How a nanobody meets a minor tail protein, one substitution at a time

The target is a minor tail protein, and the binder is a nanobody, a single antibody domain that reads its target mostly through three variable loops, CDR1 to CDR3. Residues are numbered sequentially along each chain as shown.

Target, minor tail protein (possibly one domain of it): MSTTVIRAIGELTPPPPEPVAVQIVEVHASRIELRAGDQTISVATLFSRGPSWVVDPSIPGVPPCPAFLVTNRSEAIDALTQVGHIYVAAKTGEIK

Binder, starting nanobody: QVQLVESGGGLVQAGGSLRLSCAASGLTISRYVLGWFRQAPGKEREFVAAIDQGGGTLYADSVKGRFTISRDNSKNTQYLQMNSLKPEDTAVYYCAALRVSRRSGYPPEEYWGQGTQVTVSS

Predicted starting complex, target first:
């Protein structure tokens, strides 16, 4: 009788998590989206004709976060990039 | 039937103060980013101040230190306290409320008041 070391190793090692990838999509002059595949994760929109932008940092499946103001497009992109880092970290941690 | 109704405008001497109010109906302002814009004759509408859902604020450089935006979610009303008024602050002032649409390709929810005249005499 020999239950092999291979079987025990396989049972103790969960499969690696699937990669999580996000992208920033500038939909048009007044709207920027953070996406994962075909899903919109977070959004920034120009407030009227600017200069301020409104960022909705909420992530699907997580309690909503308040939208916040930033002063320009570059800051909106930076904010969505940070939401993207948080989203990826959360998805990676959930798998662990 | 969403309405934003401004009040508190009028004529004031330079150096004076006014408080504008913007009462909302048909929407719950706690879900919106709020703002004030103004338009002087012959000029484009320009940003004045905004307040987000968490209470963070932004101001145009021309009004920083003199104007204060606030919100009272329990009264469904936003305010613009305008101090140290100057003749160049003369304009029609508009309040606005905006909520981001999460659906791709959909515009944000964006509502505007009718405007209230502020006139600052020298």
């Amino acid at each position: 009788m020999s239950t092999t070391v291979i079987r025990a190793i396989g049972e103790l090692t969960p499969p690696p998590p699937e990669p999580v990838a996000v992208q920033i999509v500038e939909v048009h002059a007044s709207r920027i989206e953070l996406r994962a595949g075909d899903q919109t994760i977070s959004v920034a929109t120009l407030f009227s004709r600017g200069p301020s932008w409104v960022v909705d940092p909420s992530i699907p499946g997580v309690p909503p976060c308040p939208a916040f103001l930033v002063t320009n497009r570059s800051e909106a992109i930076d904010a969505l990039t940070q939401v993207g880092h948080i989203y990826v970290a959360a998805k990676t941690g959930e798998i662990k | 039937q969403v309405q934003l109704v401004e009040s508190g405008g009028g004529l004031v001497q330079a150096g004076g103060s006014l408080r504008l109010s913007c009462a909302a109906s048909g929407l719950t302002i706690s879900r919106y980013v709020l703002g004030w814009f103004r338009q002087a004759p012959g000029k484009e509408r320009e940003f004045v101040a905004a307040i987000d859902q968490g209470g963070g604020t932004l101001y145009a450089d021309s009004v920083k230190g003199r104007f204060t935006i606030s919100r009272d979610n329990s009264k469904n009303t936003q305010y613009l306290q305008m101090n140290s008024l100057k003749p160049e602050d003369t304009a029609v002032y508009y309040c606005a409320a905006l909520r981001v649409s999460r659906r791709s390709g959909y515009p944000p929810e964006e509502y505007w008041g009718q405007g209230t005249q502020v006139t600052v005499s020298s």

No binding was measured here: the structures and the effects of every substitution are computed.

The site is a set of strands and their connecting loops. Its middle is greasy, with target Phe47, Val54, Leu69 and Val70. Around that lie charged residues, Arg31, Glu33, Arg35 and Asp56, and loops carrying Ser48, Pro51, Ser58, Pro66 and Ala67. In the starting model, binder Val33, Leu98 and Val100 cover the greasy middle, CDR2 runs along target residues 66 to 71, and the far part of CDR3 reaches the charged ones. Each design below is compared with the running best, which at first is the starting nanobody.

Statement: p.Arg102Lys/p.Arg103Gln/p.Gly105Arg, all in CDR3, would impair recognition of the target. True?
Result: True, recognition is predicted to be impaired, and the starting nanobody stays the running best. Arg102 forms a salt bridge with target Asp56, and its side chain hydrogen-bonds to the backbone of Ile41 and Ser58. Lys102 keeps those hydrogen bonds but not the salt bridge. Residue 103 loses a backbone hydrogen bond to target Arg31, Ser104 loses its bond to Glu33, and Arg105 finds no lasting partner. The lost polar contacts probably matter, but the three substitutions cannot be told apart here.

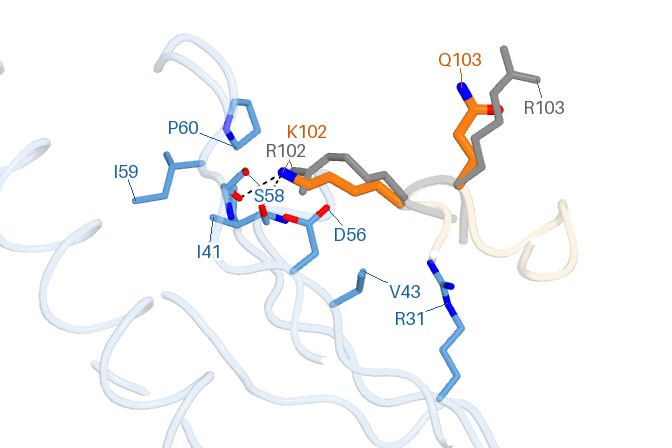
Close-up of p.Arg102Lys and p.Arg103Gln, with the old side chains in gray, the new ones in orange and target residues, including Arg31, Val43, Asp56 and Ser58, in blue. The close-ups each come from a single predicted structure, whose polar contacts are dashed; the text follows the consensus of the predictions, so the two can differ.

State how the p.Gly105Phe substitution, near the tip of CDR3, alters the interaction between the binder and the target.
Result: The interaction is predicted to be diminished, so the running best is unchanged. Gly105 only grazes target Arg31 and Glu33, and Phe105 makes no steady contact at all. Arg102 even gains some packing against Ser58. The large ring seems to bring nothing useful, but the contacts do not really explain the loss.

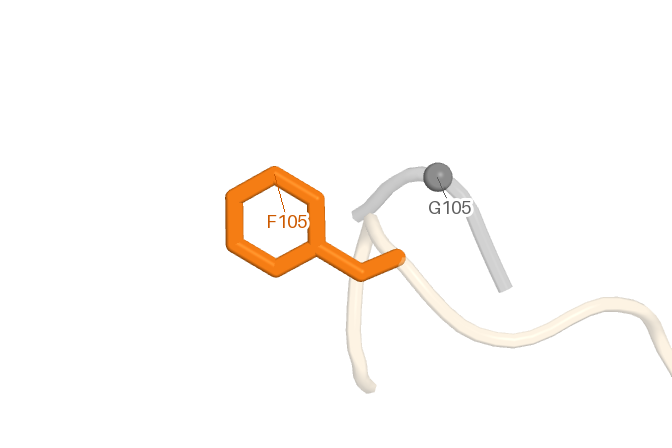
Close-up of p.Gly105Phe, with no target residue close enough to be drawn.

Label the p.Val33Ser variant, in CDR1, as gain, loss, or neutral with respect to binding.
Result: Neutral, by prediction, and the substitution is not carried forward. Val33 packs against target Phe47, Val54 and Leu69. Ser33, smaller and more polar, keeps only Val54, while Arg102 picks up contact with Ser58. The site apparently tolerates a small side chain here, even at the cost of greasy contact.

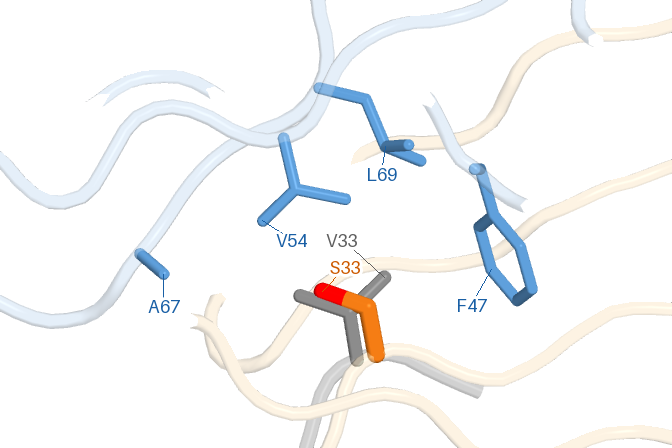
Close-up of p.Val33Ser beside target Phe47, Val54, Ala67 and Leu69.

Comment on whether p.Ser104Asp, in CDR3, favours or disfavours binding to the target.
Result: It is predicted to disfavour binding, and the starting nanobody remains the running best. Ser104 hydrogen-bonds to target Glu33 and Arg35, whereas Asp104 has no steady contact with either. A likely reason is that a negative charge is unwelcome near Glu33.

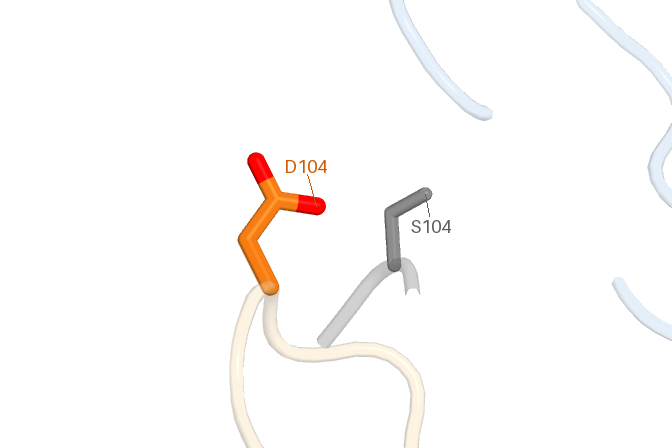
Close-up of p.Ser104Asp, with the old binder laid onto the new pose and no target residue close enough to be drawn.

Statement: p.Ile51Asn, in CDR2, would impair recognition of the target. True?
Result: True, the model expects recognition to be impaired, and Ile51 stays. Both Ile51 and Asn51 touch target Leu69 only lightly, and Arg102 gains contact with Ser58. The interface contacts therefore do not account for the loss. The swap of a greasy side chain for a polar one may matter within the nanobody itself, but that is a guess.

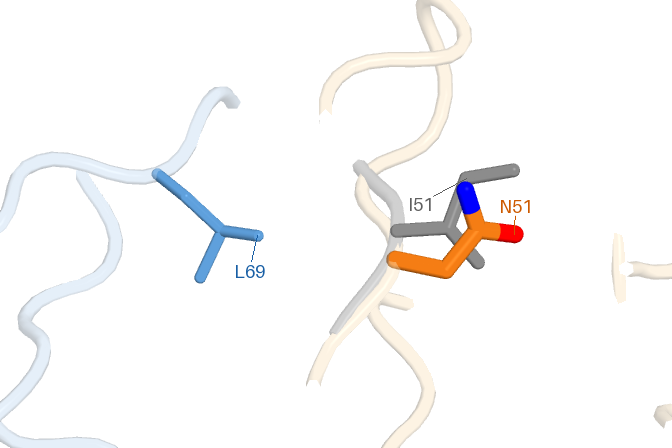
Close-up of p.Ile51Asn beside target Leu69.

State how the p.Arg102Lys substitution, now made alone, alters the interaction between the binder and the target.
Result: It is predicted to leave the interaction about unaltered, and Arg102 is kept. Lys102 gives up the salt bridge with target Asp56 but still packs against it, adds contact with Val43 and Ser58, and holds the hydrogen bonds to the backbone of Ile41 and Ser58. Keeping the positive charge and those bonds may be enough in this setting.

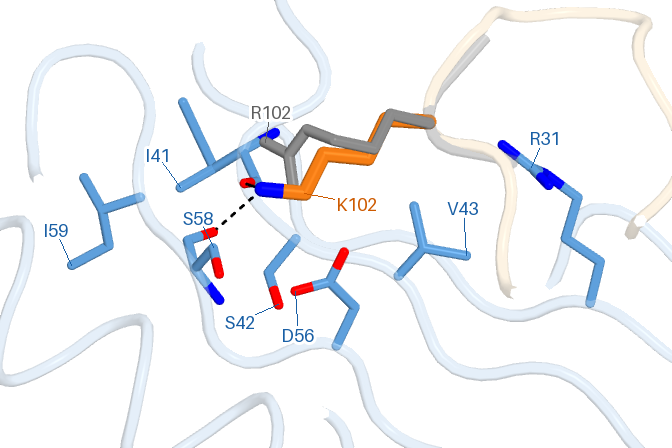
Close-up of p.Arg102Lys, with target Arg31, Ile41, Val43, Asp56 and Ser58 among the residues drawn.

Label the p.Leu58Tyr variant, at the end of CDR2, as gain, loss, or neutral with respect to binding.
Result: Loss, and a large one by prediction, so Leu58 stays in the running best. Leu58 packs against target Leu69, Val70 and Thr71. With Tyr58 the model no longer settles on a trustworthy arrangement of the two proteins, so its new contacts cannot be read. Tyrosine's extra size is the likeliest difficulty.

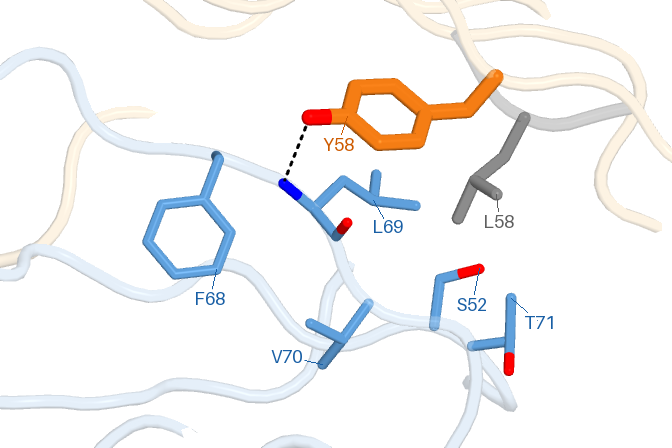
Close-up of p.Leu58Tyr, with target Ser52, Phe68, Leu69, Val70 and Thr71.

Comment on whether p.Val33His, in CDR1, favours or disfavours binding to the target.
Result: It is predicted to disfavour binding strongly, and the substitution is dropped. Val33 touches Phe47, Val54 and Leu69 of the target, but with His33 no dependable complex is predicted. Serine was tolerated at this position, so the bulk of histidine, more than its polarity, may be the trouble.

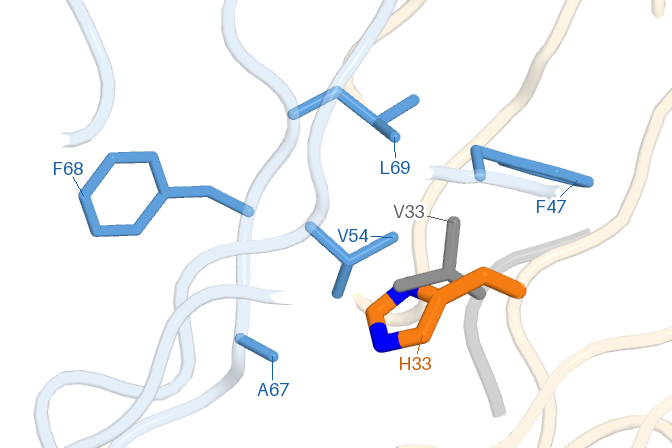
Close-up of p.Val33His, with target Phe47, Val54, Ala67, Phe68 and Leu69.

Statement: p.Val33Ser/p.Leu98Asp/p.Val100Pro, one substitution in CDR1 and two in CDR3, would impair recognition of the target. True?
Result: Not true; recognition is predicted to improve, and all three substitutions enter the new running best. Leu98 packs against target Phe47 and Val54. Asp98 keeps Phe47 and adds hydrogen bonds to both the backbone and the side chain of Ser48. Pro100 holds Thr45 and Val54 but lets go of Val43 and Asp56, Ser33 now packs against Phe47, and Ala96 loses it. The new bonds to Ser48 may help. Ser33 alone was neutral earlier, but the shares of the other two cannot be separated.

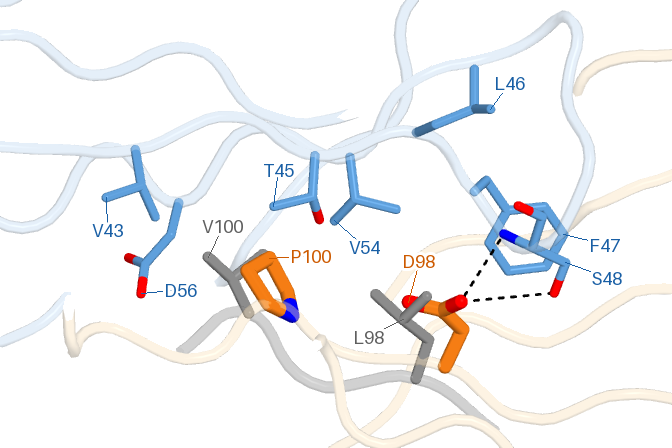
Close-up of p.Leu98Asp and p.Val100Pro, with target Thr45, Phe47, Ser48 and Val54 among the residues drawn.

State how the p.Asp52Ile substitution, in CDR2, alters the interaction between the binder and the target.
Result: The interaction is predicted to be greatly diminished, and Asp52 is kept. Its side chain hydrogen-bonds to the backbone of target Leu69 and packs against Phe68 and Leu69. With Ile52 the predicted complex is no longer reliable. Isoleucine cannot make that hydrogen bond, which is a plausible reason.

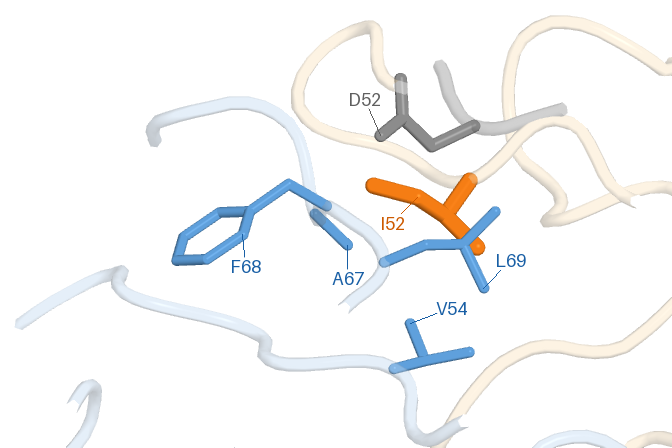
Close-up of p.Asp52Ile, with the variant laid onto the earlier design's pose beside target Val54, Ala67, Phe68 and Leu69.

Label the p.Gly105Ile variant, in CDR3, as gain, loss, or neutral with respect to binding.
Result: Neutral, as modelled, and Gly105 is retained. Ile105 has no steady partner on the target, much as Gly105 merely brushes Arg31. Next to it, Ser104 swaps a hydrogen bond to Glu33 for packing against Arg31. The position seems to sit too far out for a greasy side chain to earn anything.

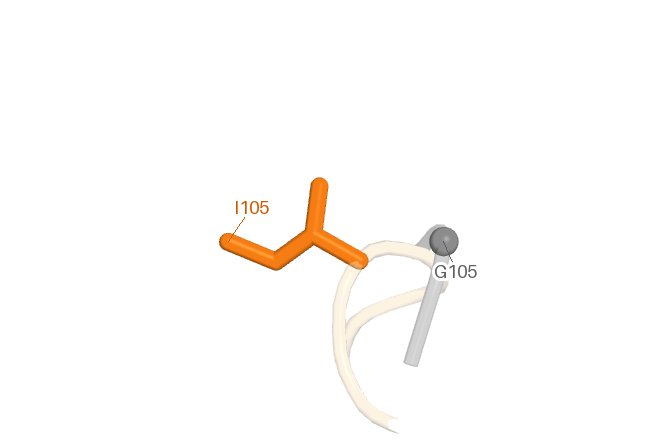
Close-up of p.Gly105Ile, with no target residue close enough to be drawn.

Comment on whether p.Pro108Asp, late in CDR3, favours or disfavours binding to the target.
Result: It is predicted to favour binding, and Asp108 joins the running best. Pro108 hardly meets target Thr45. Asp108 packs against Thr45 and forms a salt bridge with Arg31. Nearby, Asp98 gains packing on Ser48 and Arg102 a hydrogen bond to Ser58. Pairing a negative charge with the target's arginine is the simplest explanation.

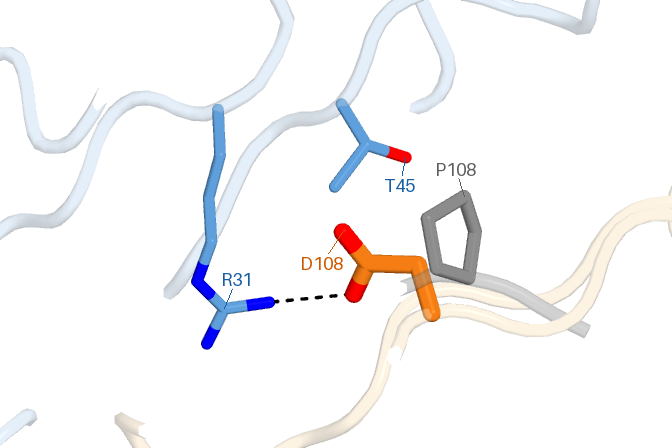
Close-up of p.Pro108Asp beside target Arg31 and Thr45.

Statement: p.Arg102Lys, tried again in this new setting, would impair recognition of the target. True?
Result: True, recognition is now predicted to be impaired, and Arg102 stays. Arg102 has a salt bridge with target Asp56, a hydrogen bond to the side chain of Ser58 and packing on Pro64. Lys102 loses these, though it bonds to the backbone of Ile41 and Ser58 and packs against Val43, Asp56 and Ser58. The same swap was neutral in the starting nanobody, and the contacts do not show why the setting matters.

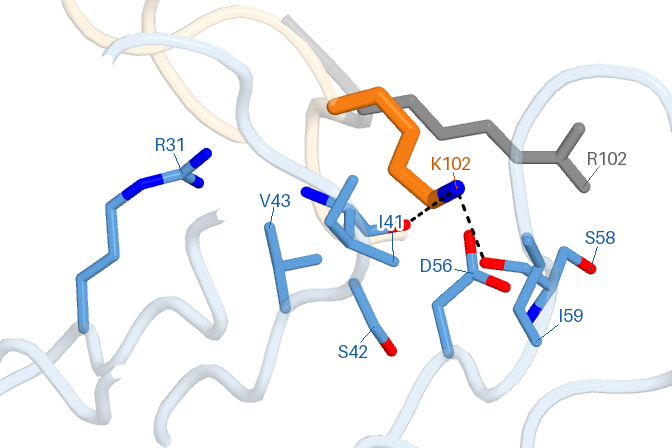
Close-up of p.Arg102Lys in the updated binder, with target Ile41, Val43, Asp56 and Ser58 among the residues drawn.

State how the p.Gln53Ile substitution, in CDR2, alters the interaction between the binder and the target.
Result: The interaction is predicted to be diminished, and Gln53 is kept. The side chain of Gln53 hydrogen-bonds to the backbone of target Ala67 and packs against Pro66. Ile53 keeps only the packing, and Leu58 loses touch with Thr71. The missing hydrogen bond, which isoleucine cannot replace, probably accounts for part of the loss.

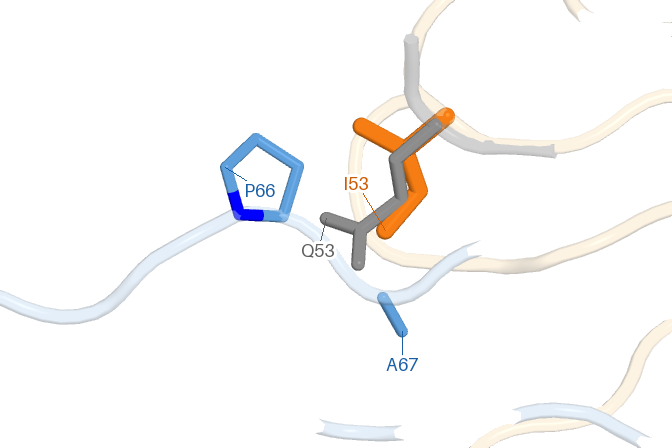
Close-up of p.Gln53Ile beside target Pro66 and Ala67.

Label the p.Leu58Val variant, in CDR2, as gain, loss, or neutral with respect to binding.
Result: Neutral, by prediction, so the running best keeps Leu58. Val58 still packs against target Thr71 but no longer against Leu69 or Val70. A somewhat smaller greasy side chain appears acceptable here, unlike the much larger tyrosine.

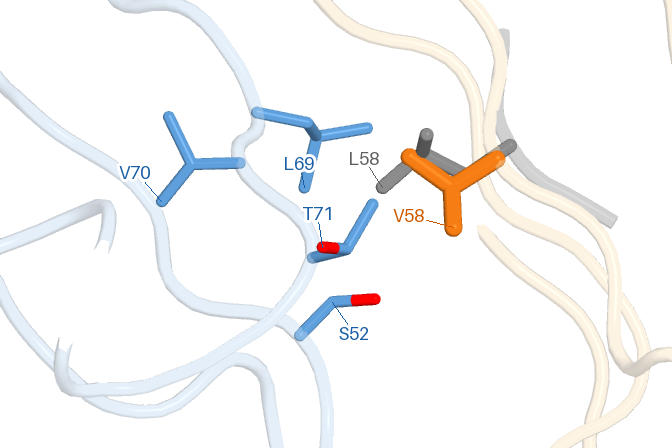
Close-up of p.Leu58Val beside target Ser52, Leu69, Val70 and Thr71.

Comment on whether p.Gly35Ser, in CDR1, favours or disfavours binding to the target.
Result: It is predicted to disfavour binding strongly, and Gly35 stays. Ser35 packs against target Phe47, which Gly35 only skims. Yet Asp98 loses its hydrogen bond to the backbone of Ser48, and the binder's own Phe47 loses Pro51. Even a small added side chain may crowd this spot and disturb its neighbours.

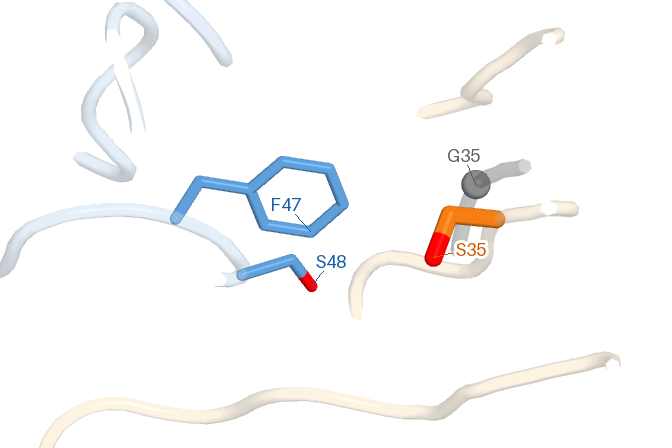
Close-up of p.Gly35Ser beside target Phe47 and Ser48.

Statement: p.Asp98His, in CDR3, would impair recognition of the target. True?
Result: Not true; recognition is predicted to improve, and His98 enters the running best. Asp98 bonds to Ser48 and packs against Phe47 and Ser48. His98 instead hydrogen-bonds to target Thr45 and packs against Phe47 and Val54. Glu110 gains a hydrogen bond to the backbone of Ser48 and Ala96 regains Phe47, while Ser33 and Ala50 lose Phe47 and Trp112 loses Arg49. Histidine's aromatic yet polar ring plausibly suits a spot between greasy and polar residues.

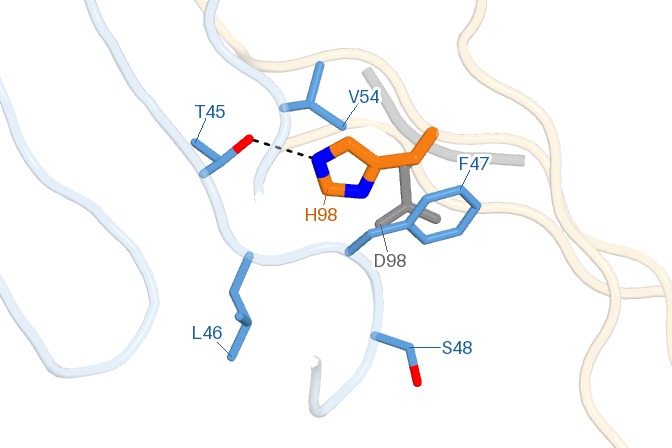
Close-up of p.Asp98His, with target Thr45, Leu46, Phe47, Ser48 and Val54.

That design is the overall best, predicted to bind far better than the starting nanobody. It carries p.Val33Ser/p.Leu98His/p.Val100Pro/p.Pro108Asp.

Binder, final nanobody: QVQLVESGGGLVQAGGSLRLSCAASGLTISRYSLGWFRQAPGKEREFVAAIDQGGGTLYADSVKGRFTISRDNSKNTQYLQMNSLKPEDTAVYYCAAHRPSRRSGYPDEEYWGQGTQVTVSS

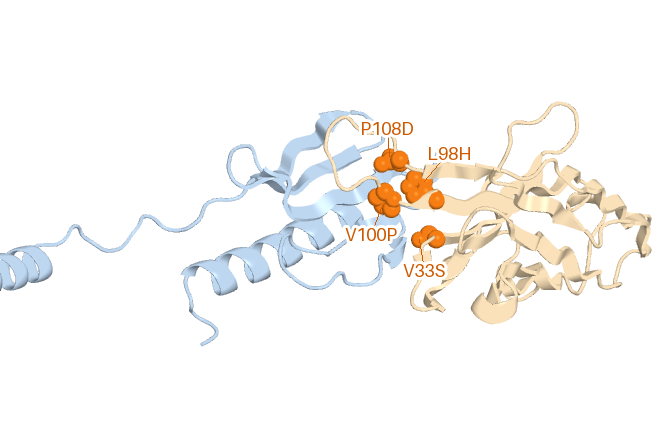
The whole final complex, with the target in pale blue, the binder in pale orange and the side chains that differ from the start as orange spheres.

What does this target want from a binder? The predictions favor a CDR2 that keeps its polar anchors: Asp52 for the backbone of target Leu69 and Gln53 for that of Ala67. Isoleucine fails at both. Position 58 wants a greasy side chain of modest size, leucine or valine, and not tyrosine.

Around target Phe47, small is safer in CDR1. Position 35 should stay glycine, and position 33 accepts valine or serine but not histidine. At position 98, in CDR3, histidine is favored over aspartate, facing Thr45, Phe47 and Val54. Proline at 100 belongs to the best design, but its own contribution was never isolated.

Toward the charged residues, an acid at position 108 suits target Arg31, while an acid at 104, near Glu33, does not; serine is the better choice there. Arginine at 102 is the safer pick, since lysine matched it in one setting and fell behind in another. Position 105 offers little to gain: isoleucine is neutral and phenylalanine harmful. Ile51 is best left alone, though its contacts do not say why.